# Substitutions in a minibinder against a Rhodanobacteraceae integrase

The target is an integrase from Rhodanobacteraceae, possibly a single domain of it.

Target sequence: MTLRKPHSGKYLRPASEIALQSEQRLHKSLVRIGNDAAHYLRCFRTAHGRQLALNRVNAGIYVWTEAVWEHAPNRFQTMRKKRYTEHQPRIATLEANAARLYKGNPADYWCFPTLGDLDAFTDWYKAL

Starting minibinder: MSEKEEFKEWLKKEVLKNFPSLKSEAGKAKTAEKYLKSEDFENFVEMMFEGYQSWLKEEERLER

Predicted starting complex, target first:
């Protein structure tokens, strides 16, 4: 999936190298779900059915997860960027591709500083 | 008009151009017009604009 060429080109950016590397790591450890129609989102689930979605438009490692902040190891406490209550709106693509992360459910939004942090978080998240 | 407002207008045009392929992504909105008025679209704008800004910062860092 590639970005469509914009009319102006001013605002469009391809997926960053770090986002692509994050996607490759998630592909190796999780089950891909949803479709690839949107270039900005890739969704996955754990073997236990918990969902995770990768934001591909940031120059960084940004993911949504099910609401797990209260149980996450201390090393990840500073990496949570936002918590969504079940009532807070969020992008509609989640409804179609990772419904447990969409409005109606609480969710967490994370920014991982490194691929190593992503891997460590994913290993923990998989065990839930 | 702020840069974010300019970005949002650009994004509306992209949605209108691609809405047939994005229809399933609009959630309960059945038309592009309804989607563009929704809170979900506002969150999409914020996410996409944040992504754009993160790229600008990265490009400045790499220019050294």
């Amino acid at each position: 999936m590639t970005l469509r060429k914009p009319h102006s080109g001013k605002y469009l950016r391809p997926a960053s190298e770090i986002a692509l590397q994050s996607e490759q790591r998630l592909h190796k450890s999780l089950v891909r779900i949803g479709n690839d129609a949107a270039h900005y989102l890739r969704c996955f689930r754990t073997a236990h059915g918990r969902q995770l979605a990768l934001n591909r438009v940031n120059a960084g490692i940004y993911v949504w997860t099910e609401a797990v902040w209260e149980h996450a190891p201390n090393r990840f406490q500073t990496m949570r960027k936002k918590r969504y209550t079940e009532h807070q709106p969020r992008i509609a693509t989640l409804e179609a591709n990772a419904a447990r992360l969409y409005k109606g459910n609480p969710a967490d939004y994370w920014c991982f500083p490194t691929l190593g942090d992503l891997d460590a978080f994913t290993d923990w998240y998989k065990a839930l | 008009m702020s840069e974010k407002e300019e970005f949002k207008e650009w994004l509306k045009k992209e949605v209108l151009k691609n809405f047939p392929s994005l229809k399933s992504e609009a959630g309960k909105a059945k038309t592009a017009e309804k989607y563009l008025k929704s809170e979900d679209f506002e969150n999409f704008v914020e996410m996409m604009f944040e992504g754009y800004q993160s790229w600008l910062k990265e490009e400045e860092r790499l220019e050294r």

All structures and binding effects described here are computed and would need experiments to confirm them.

## E25F

On the starting binder, E25F is predicted to weaken binding. Binder E25, in the first helix, lies against target Y40 and hydrogen-bonds to it. Phenylalanine touches target A38, Y40 and T93 but cannot form that bond, a loss that may outweigh the added packing. The starting design remains the current lead.

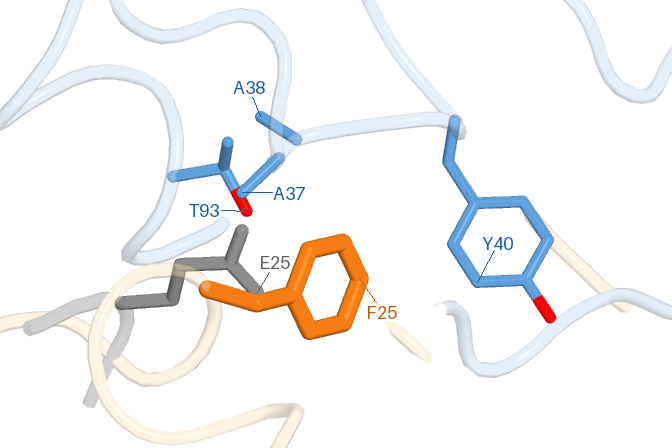
E25F near target A37, A38, Y40 and T93, with the old side chain gray, the new one orange and target residues blue. In every panel, a dashed line is a polar contact in that particular model; the description keeps to bonds found in a majority of the models.

## E3G and M47F

E3G with M47F is predicted to favor binding. Binder M47, in the third helix, rests against target Y40, N55, W64 and I91. As the pose shifts, phenylalanine keeps these partners and adds L41 and V57, suggesting that a ring fills this largely hydrophobic site better. Binder E3 only grazes target Y11, and glycine makes no lasting contact. Neither substitution is tested alone, and both pass into the current lead.

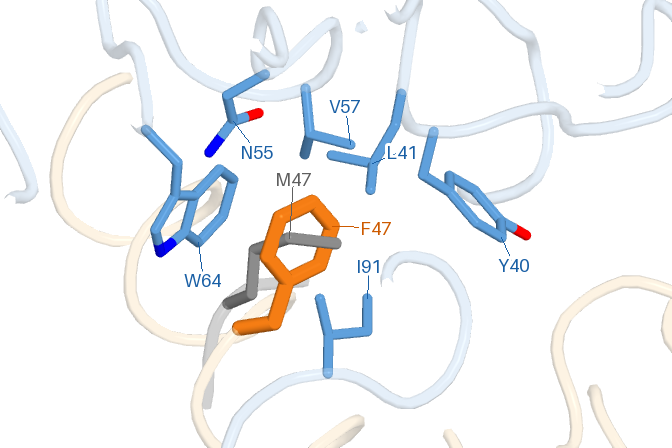
M47F among target Y40, L41, N55, V57, W64 and I91.

## E25F and N43A

Grafting E25F and N43A onto the current lead leaves its predicted grip about the same. The pose shifts, and binder position 25 trades hydrogen bonds to target T93 and the H39 backbone for packing against L12, Y40 and I91. In the third helix, alanine at 43 keeps target R90 but releases P89. Gains and losses may cancel, and the pair is not retained.

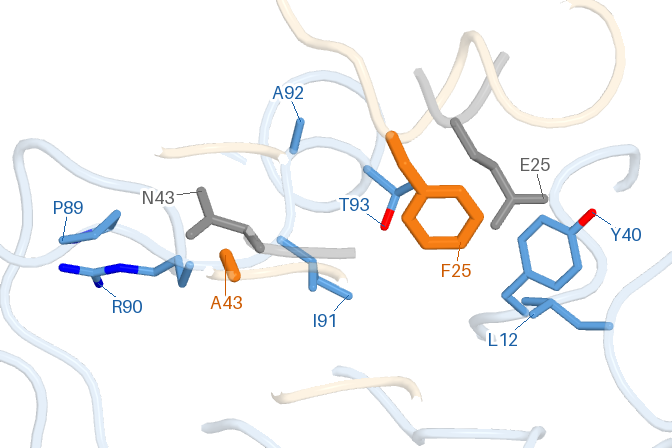
E25F and N43A with target L12, Y40, P89, R90, I91, A92 and T93.

## F47L and L56I

Given F47L and L56I, binding is expected to diminish. In a shifted pose, leucine at binder position 47 reaches target Y109 but loses Y40, L41 and V57, consistent with a side chain too small to span the site. Farther along the helix, isoleucine at 56 gives up target R4 and only brushes R13. Either change could be responsible, and neither is kept.

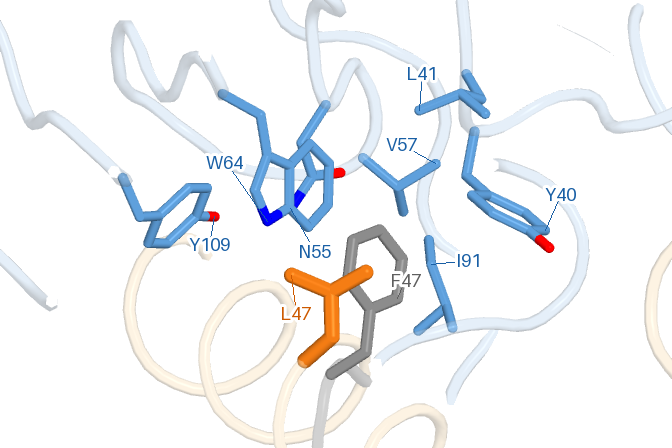
F47L with target Y40, L41, N55, V57, W64, I91 and Y109.

## F44N and E50R

F44N with E50R likely means far worse binding, and the variant is dropped. In the current lead, binder F44 lies against target Y40, while E50 hydrogen-bonds to target N58 and Y109. The variant cannot be placed reliably, so its contacts are unknown. Asparagine removes a hydrophobic ring, and arginine brings positive charge near target K81, the salt-bridge partner of E50 in the starting design. Both are plausible penalties.

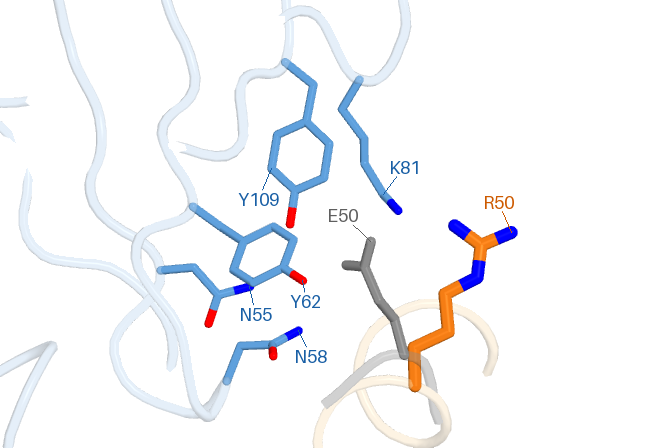
E50R near target N55, N58, Y62, K81 and Y109.

## E39L

With E39L, the binder is predicted to hold the target much as the current lead does. Binder E39, in the third helix, only skims target P89 and K103, and leucine finds no stable partner. The position appears peripheral, and glutamate stays.

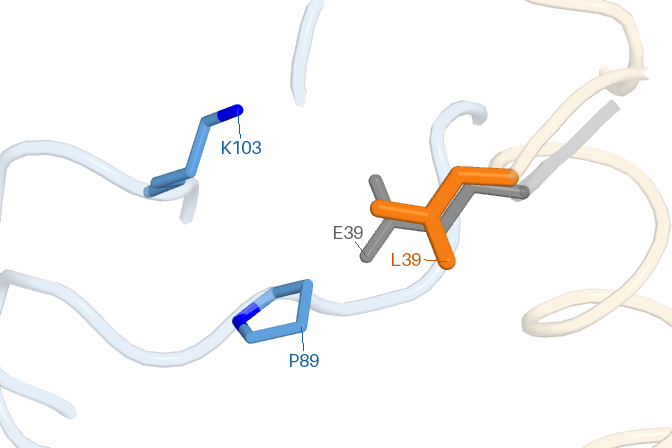
E39L near target P89 and K103.

## E25F and Y35F

E25F with Y35F is favorable for predicted binding, and both enter the current lead. Binder F25 gives up the glutamate's hydrogen bonds and settles against target Y40, I91 and T93, while the neighboring S24 backbone gains hydrogen bonds to T93. Position 35, in the binder's second helix, has no persistent contact before or after, so any effect there is presumably indirect. Since E25F hurts the starting design and is neutral alongside N43A, its value seems to depend on context.

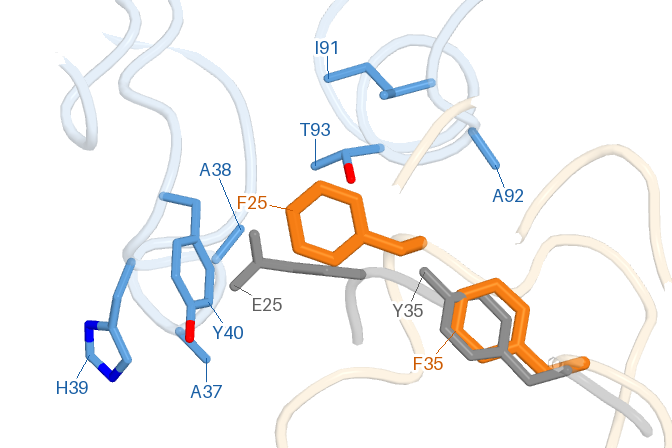
E25F and Y35F with target A37, A38, H39, Y40, I91, A92 and T93.

## S24W and G27M

Adding S24W and G27M loosens the modelled grip. Tryptophan keeps the backbone hydrogen bonds from binder position 24 to target T93 and adds contacts with N35, A37, A38 and A96. Methionine, replacing a loop glycine that grazes target A92, also reaches A96. Binder N43 loses target I91, but the contacts do not readily explain the decline. The bulky residues may strain this turn, and both are discarded.

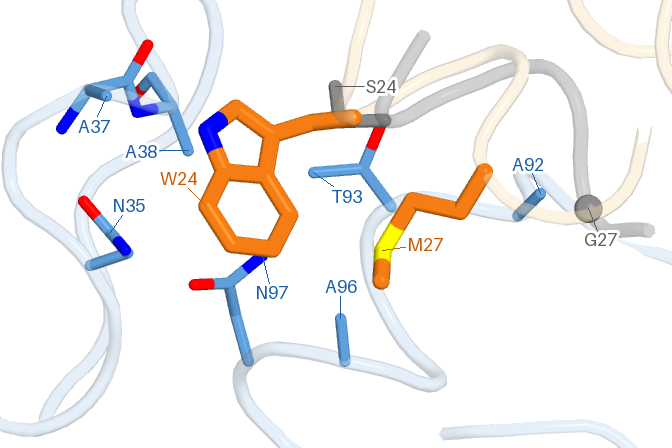
S24W and G27M with target N35, A37, A38, A92, T93, A96 and N97.

## L22D and F25I

Given L22D and F25I, expected binding is essentially unaltered. In the binder's first helix, aspartate at 22 keeps target Y40, adds A38 and H39, and hydrogen-bonds to the H39 backbone. Isoleucine at 25 retains Y40 and I91 but loses T93, as does the binder's S24 backbone. The new polar contact may offset these losses, and the current lead stands.

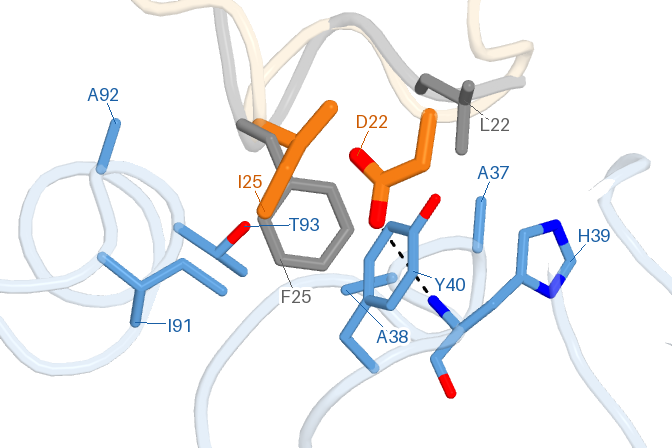
F25I and L22D with target A37, A38, H39, Y40, I91, A92 and T93.

## L56I and E58I

The likely result of L56I with E58I is worse binding. Late in the binder's third helix, position 56 still meets target R4, whereas position 58 nearly loses target A59. Isoleucine branches close to the backbone and suits a helix less well than leucine or glutamate, which may add to this small loss of contact. Neither is retained.

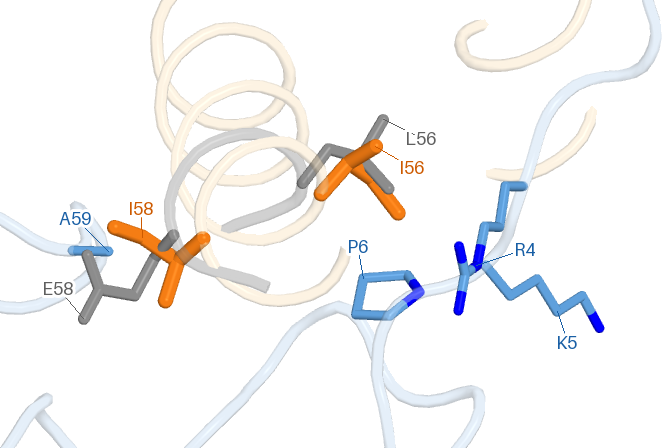
L56I and E58I near target R4, K5, P6 and A59.

## G3E and N43A

With G3E and N43A, the binder is predicted to bind more tightly, and the variant becomes the current lead. Restoring glutamate at binder position 3 removes a backbone hydrogen bond to target M1. Alanine at 43 stays against target R90 and I91 but loses P89 and a hydrogen bond to the R90 backbone. The contacts offer little explanation for the gain. Both new residues favor helices more than those they replace, so a steadier fold is one possibility.

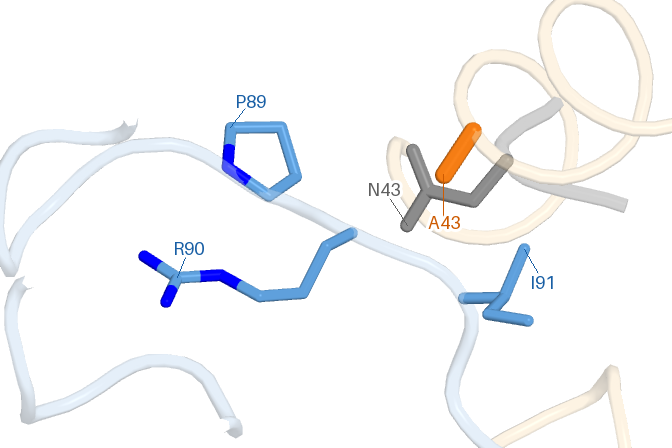
N43A beside target P89, R90 and I91.

## L22M and W55M

L22M with W55M is predicted to be unfavorable and is not kept. Binder W55, in the third helix, spreads across target R13, S16 and A59 and hydrogen-bonds to the V57 backbone. Methionine, lacking the broad ring and its NH donor, retains only R13. Binder position 22 also loses target M1, although the tryptophan seems the larger loss.

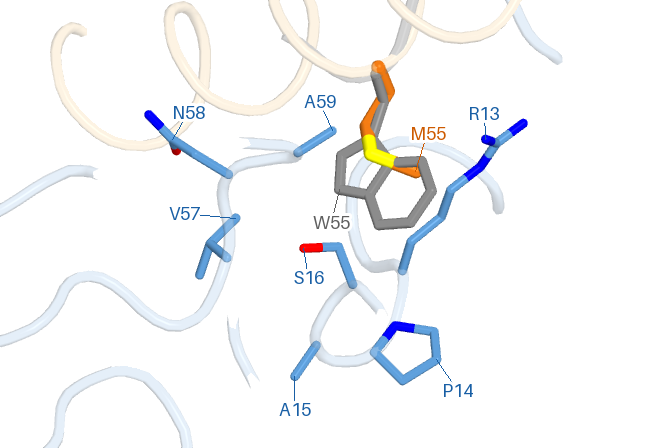
W55M with target R13, P14, A15, S16, V57, N58 and A59.

## L11I and F47M

Introducing L11I and F47M weakens the predicted hold, so both are set aside. Methionine at binder position 47 keeps target V57 and I91 but loses Y40, N55 and W64, and binder F25 also parts from I91. In the first helix, position 11 loses only a glancing contact with target L3. The pattern again suggests a preference for phenylalanine at 47.

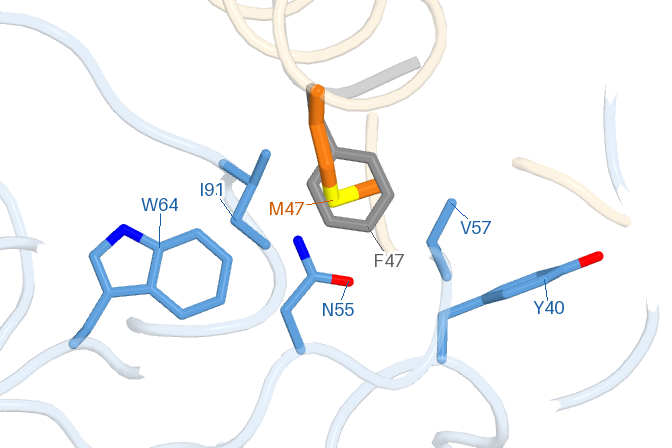
F47M among target Y40, N55, V57, W64 and I91.

## F47Y and E50R

Given F47Y and E50R, binding is expected to fall sharply, and the current lead stands. No trustworthy arrangement of the complex emerges. Tyrosine would add a hydroxyl where binder F47 meets target Y40, N55, V57, W64 and I91, and arginine would remove the carboxylate that bonds to target N58 and Y109. E50R is common to both severe declines so far, which makes it suspect without isolating it.

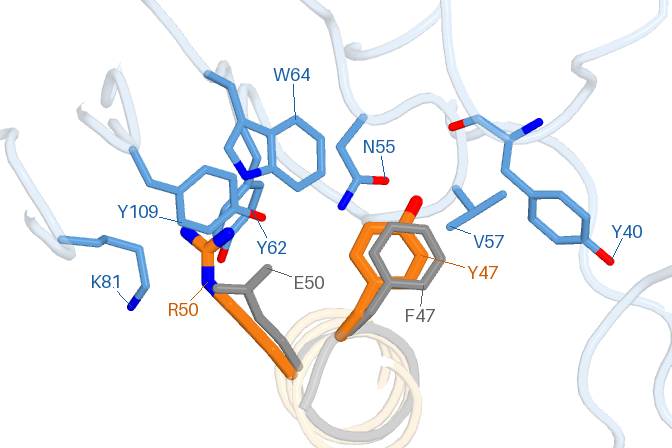
F47Y and E50R, laid onto the earlier design's pose, with target Y40, N55, V57, Y62, W64, K81 and Y109.

## F7V and L22F

For F7V with L22F, the forecast is little change in binding. Binder F7 now has no consistent partner, and valine merely brushes target L3. Position 22 exchanges target M1 for Y11. These first-helix contacts appear interchangeable, and the pair is not adopted.

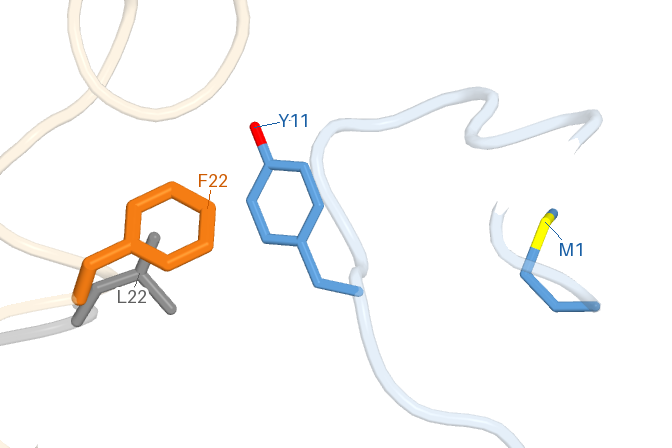
L22F near target M1 and Y11.

## E39V

With E39V, predicted binding stays close to that of the current lead. Binder E39 now rests against target P89, and valine loses that contact at no evident cost. As with leucine, a hydrophobic side chain finds no partner here, and glutamate stays.

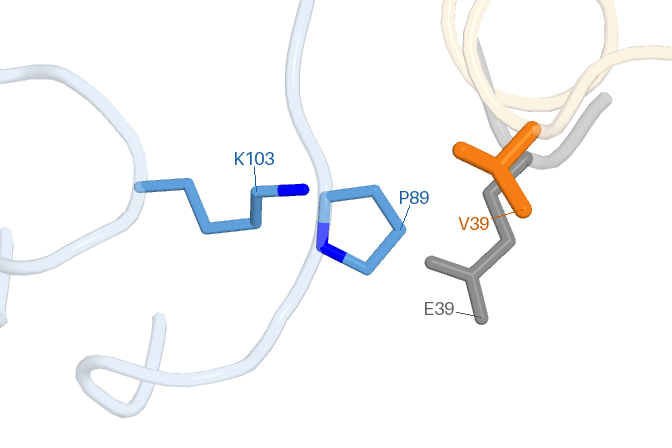
E39V near target P89 and K103.

## L22N and E58D

L22N with E58D is neutral for predicted binding and is not carried forward. Asparagine at binder position 22 loses target M1, while the shorter aspartate at 58 still meets target A59. Binder S24 and F25 lose target T93 as W10 and L11 find new partners near the target's N-terminus, perhaps in compensation.

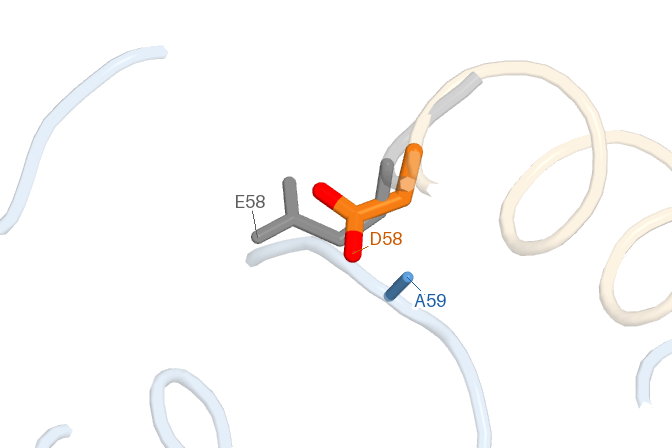
E58D beside target A59.

## S21M and E59D

Grafting on S21M and E59D leaves the modelled grip roughly unchanged, and neither is kept. Binder position 21 loses a faint contact with target M1. Near the end of the third helix, aspartate at 59 forms salt bridges with target K5 and R13, where glutamate has no regular partner. Such ion pairs may be worth little when exposed to water.

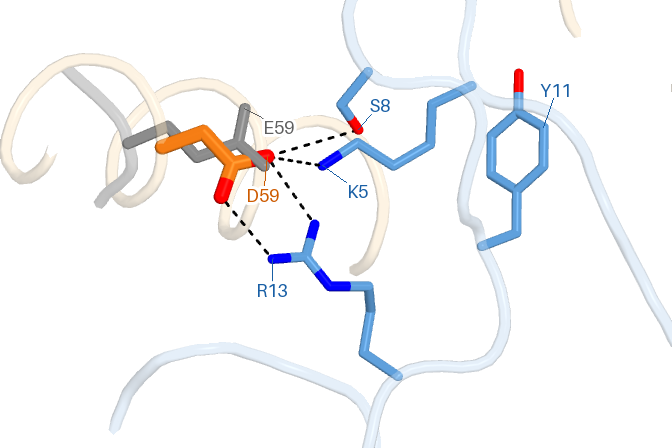
E59D near target K5, S8, Y11 and R13.

## E59K

Given E59K, binding is expected to improve, and the variant becomes the current lead. Neither glutamate nor lysine at binder position 59 holds a lasting target contact, so the interface does not explain the gain. Lysine might ease repulsion among the binder's nearby glutamates.

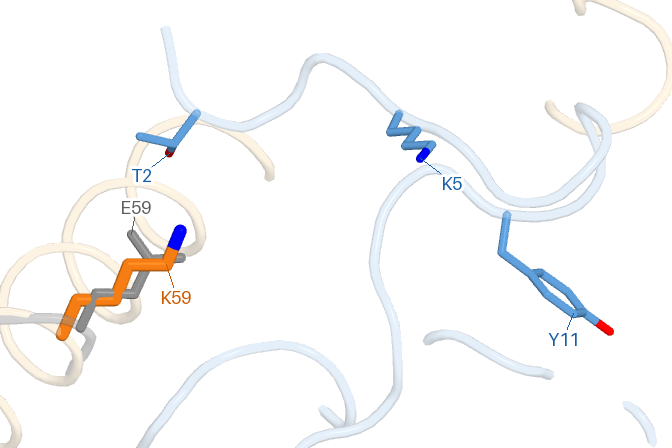
E59K near target T2, K5 and Y11.

## What the target wants from a binder

The best design carries E25F, Y35F, N43A, M47F and E59K. It is predicted to bind far better than the starting design, with a confidently modelled interface.

Final minibinder: MSEKEEFKEWLKKEVLKNFPSLKSFAGKAKTAEKFLKSEDFEAFVEFMFEGYQSWLKEKERLER

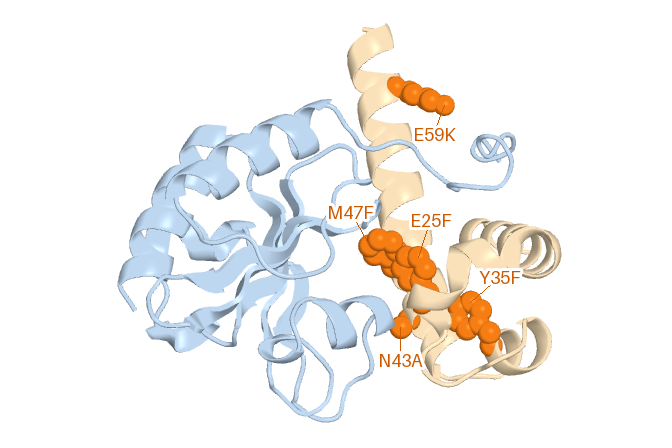
The final complex, with the target pale blue, the binder pale orange and side chains that differ from the start as orange spheres.

The predictions favor an interface carried mainly by the binder's third helix: phenylalanine at 47 against target Y40, N55, V57, W64 and I91, glutamate at 50 bonding to target N58 and Y109, and tryptophan at 55 across target R13, S16 and A59. Alanine suffices at 43 beside target R90 and I91. In the first helix, phenylalanine at 25 covers target Y40, I91 and T93, though its benefit depends on context. Lysine is preferred at 59 despite making no steady contact, while positions 22 and 39 tolerate varied side chains.

The predictions disfavor variants with leucine, methionine or tyrosine at 47, methionine at 55, asparagine at 44, bulky residues at 24 and 27, isoleucine at 56 and 58, and especially arginine at 50. Each of these comes paired with another substitution, so individual blame remains an inference.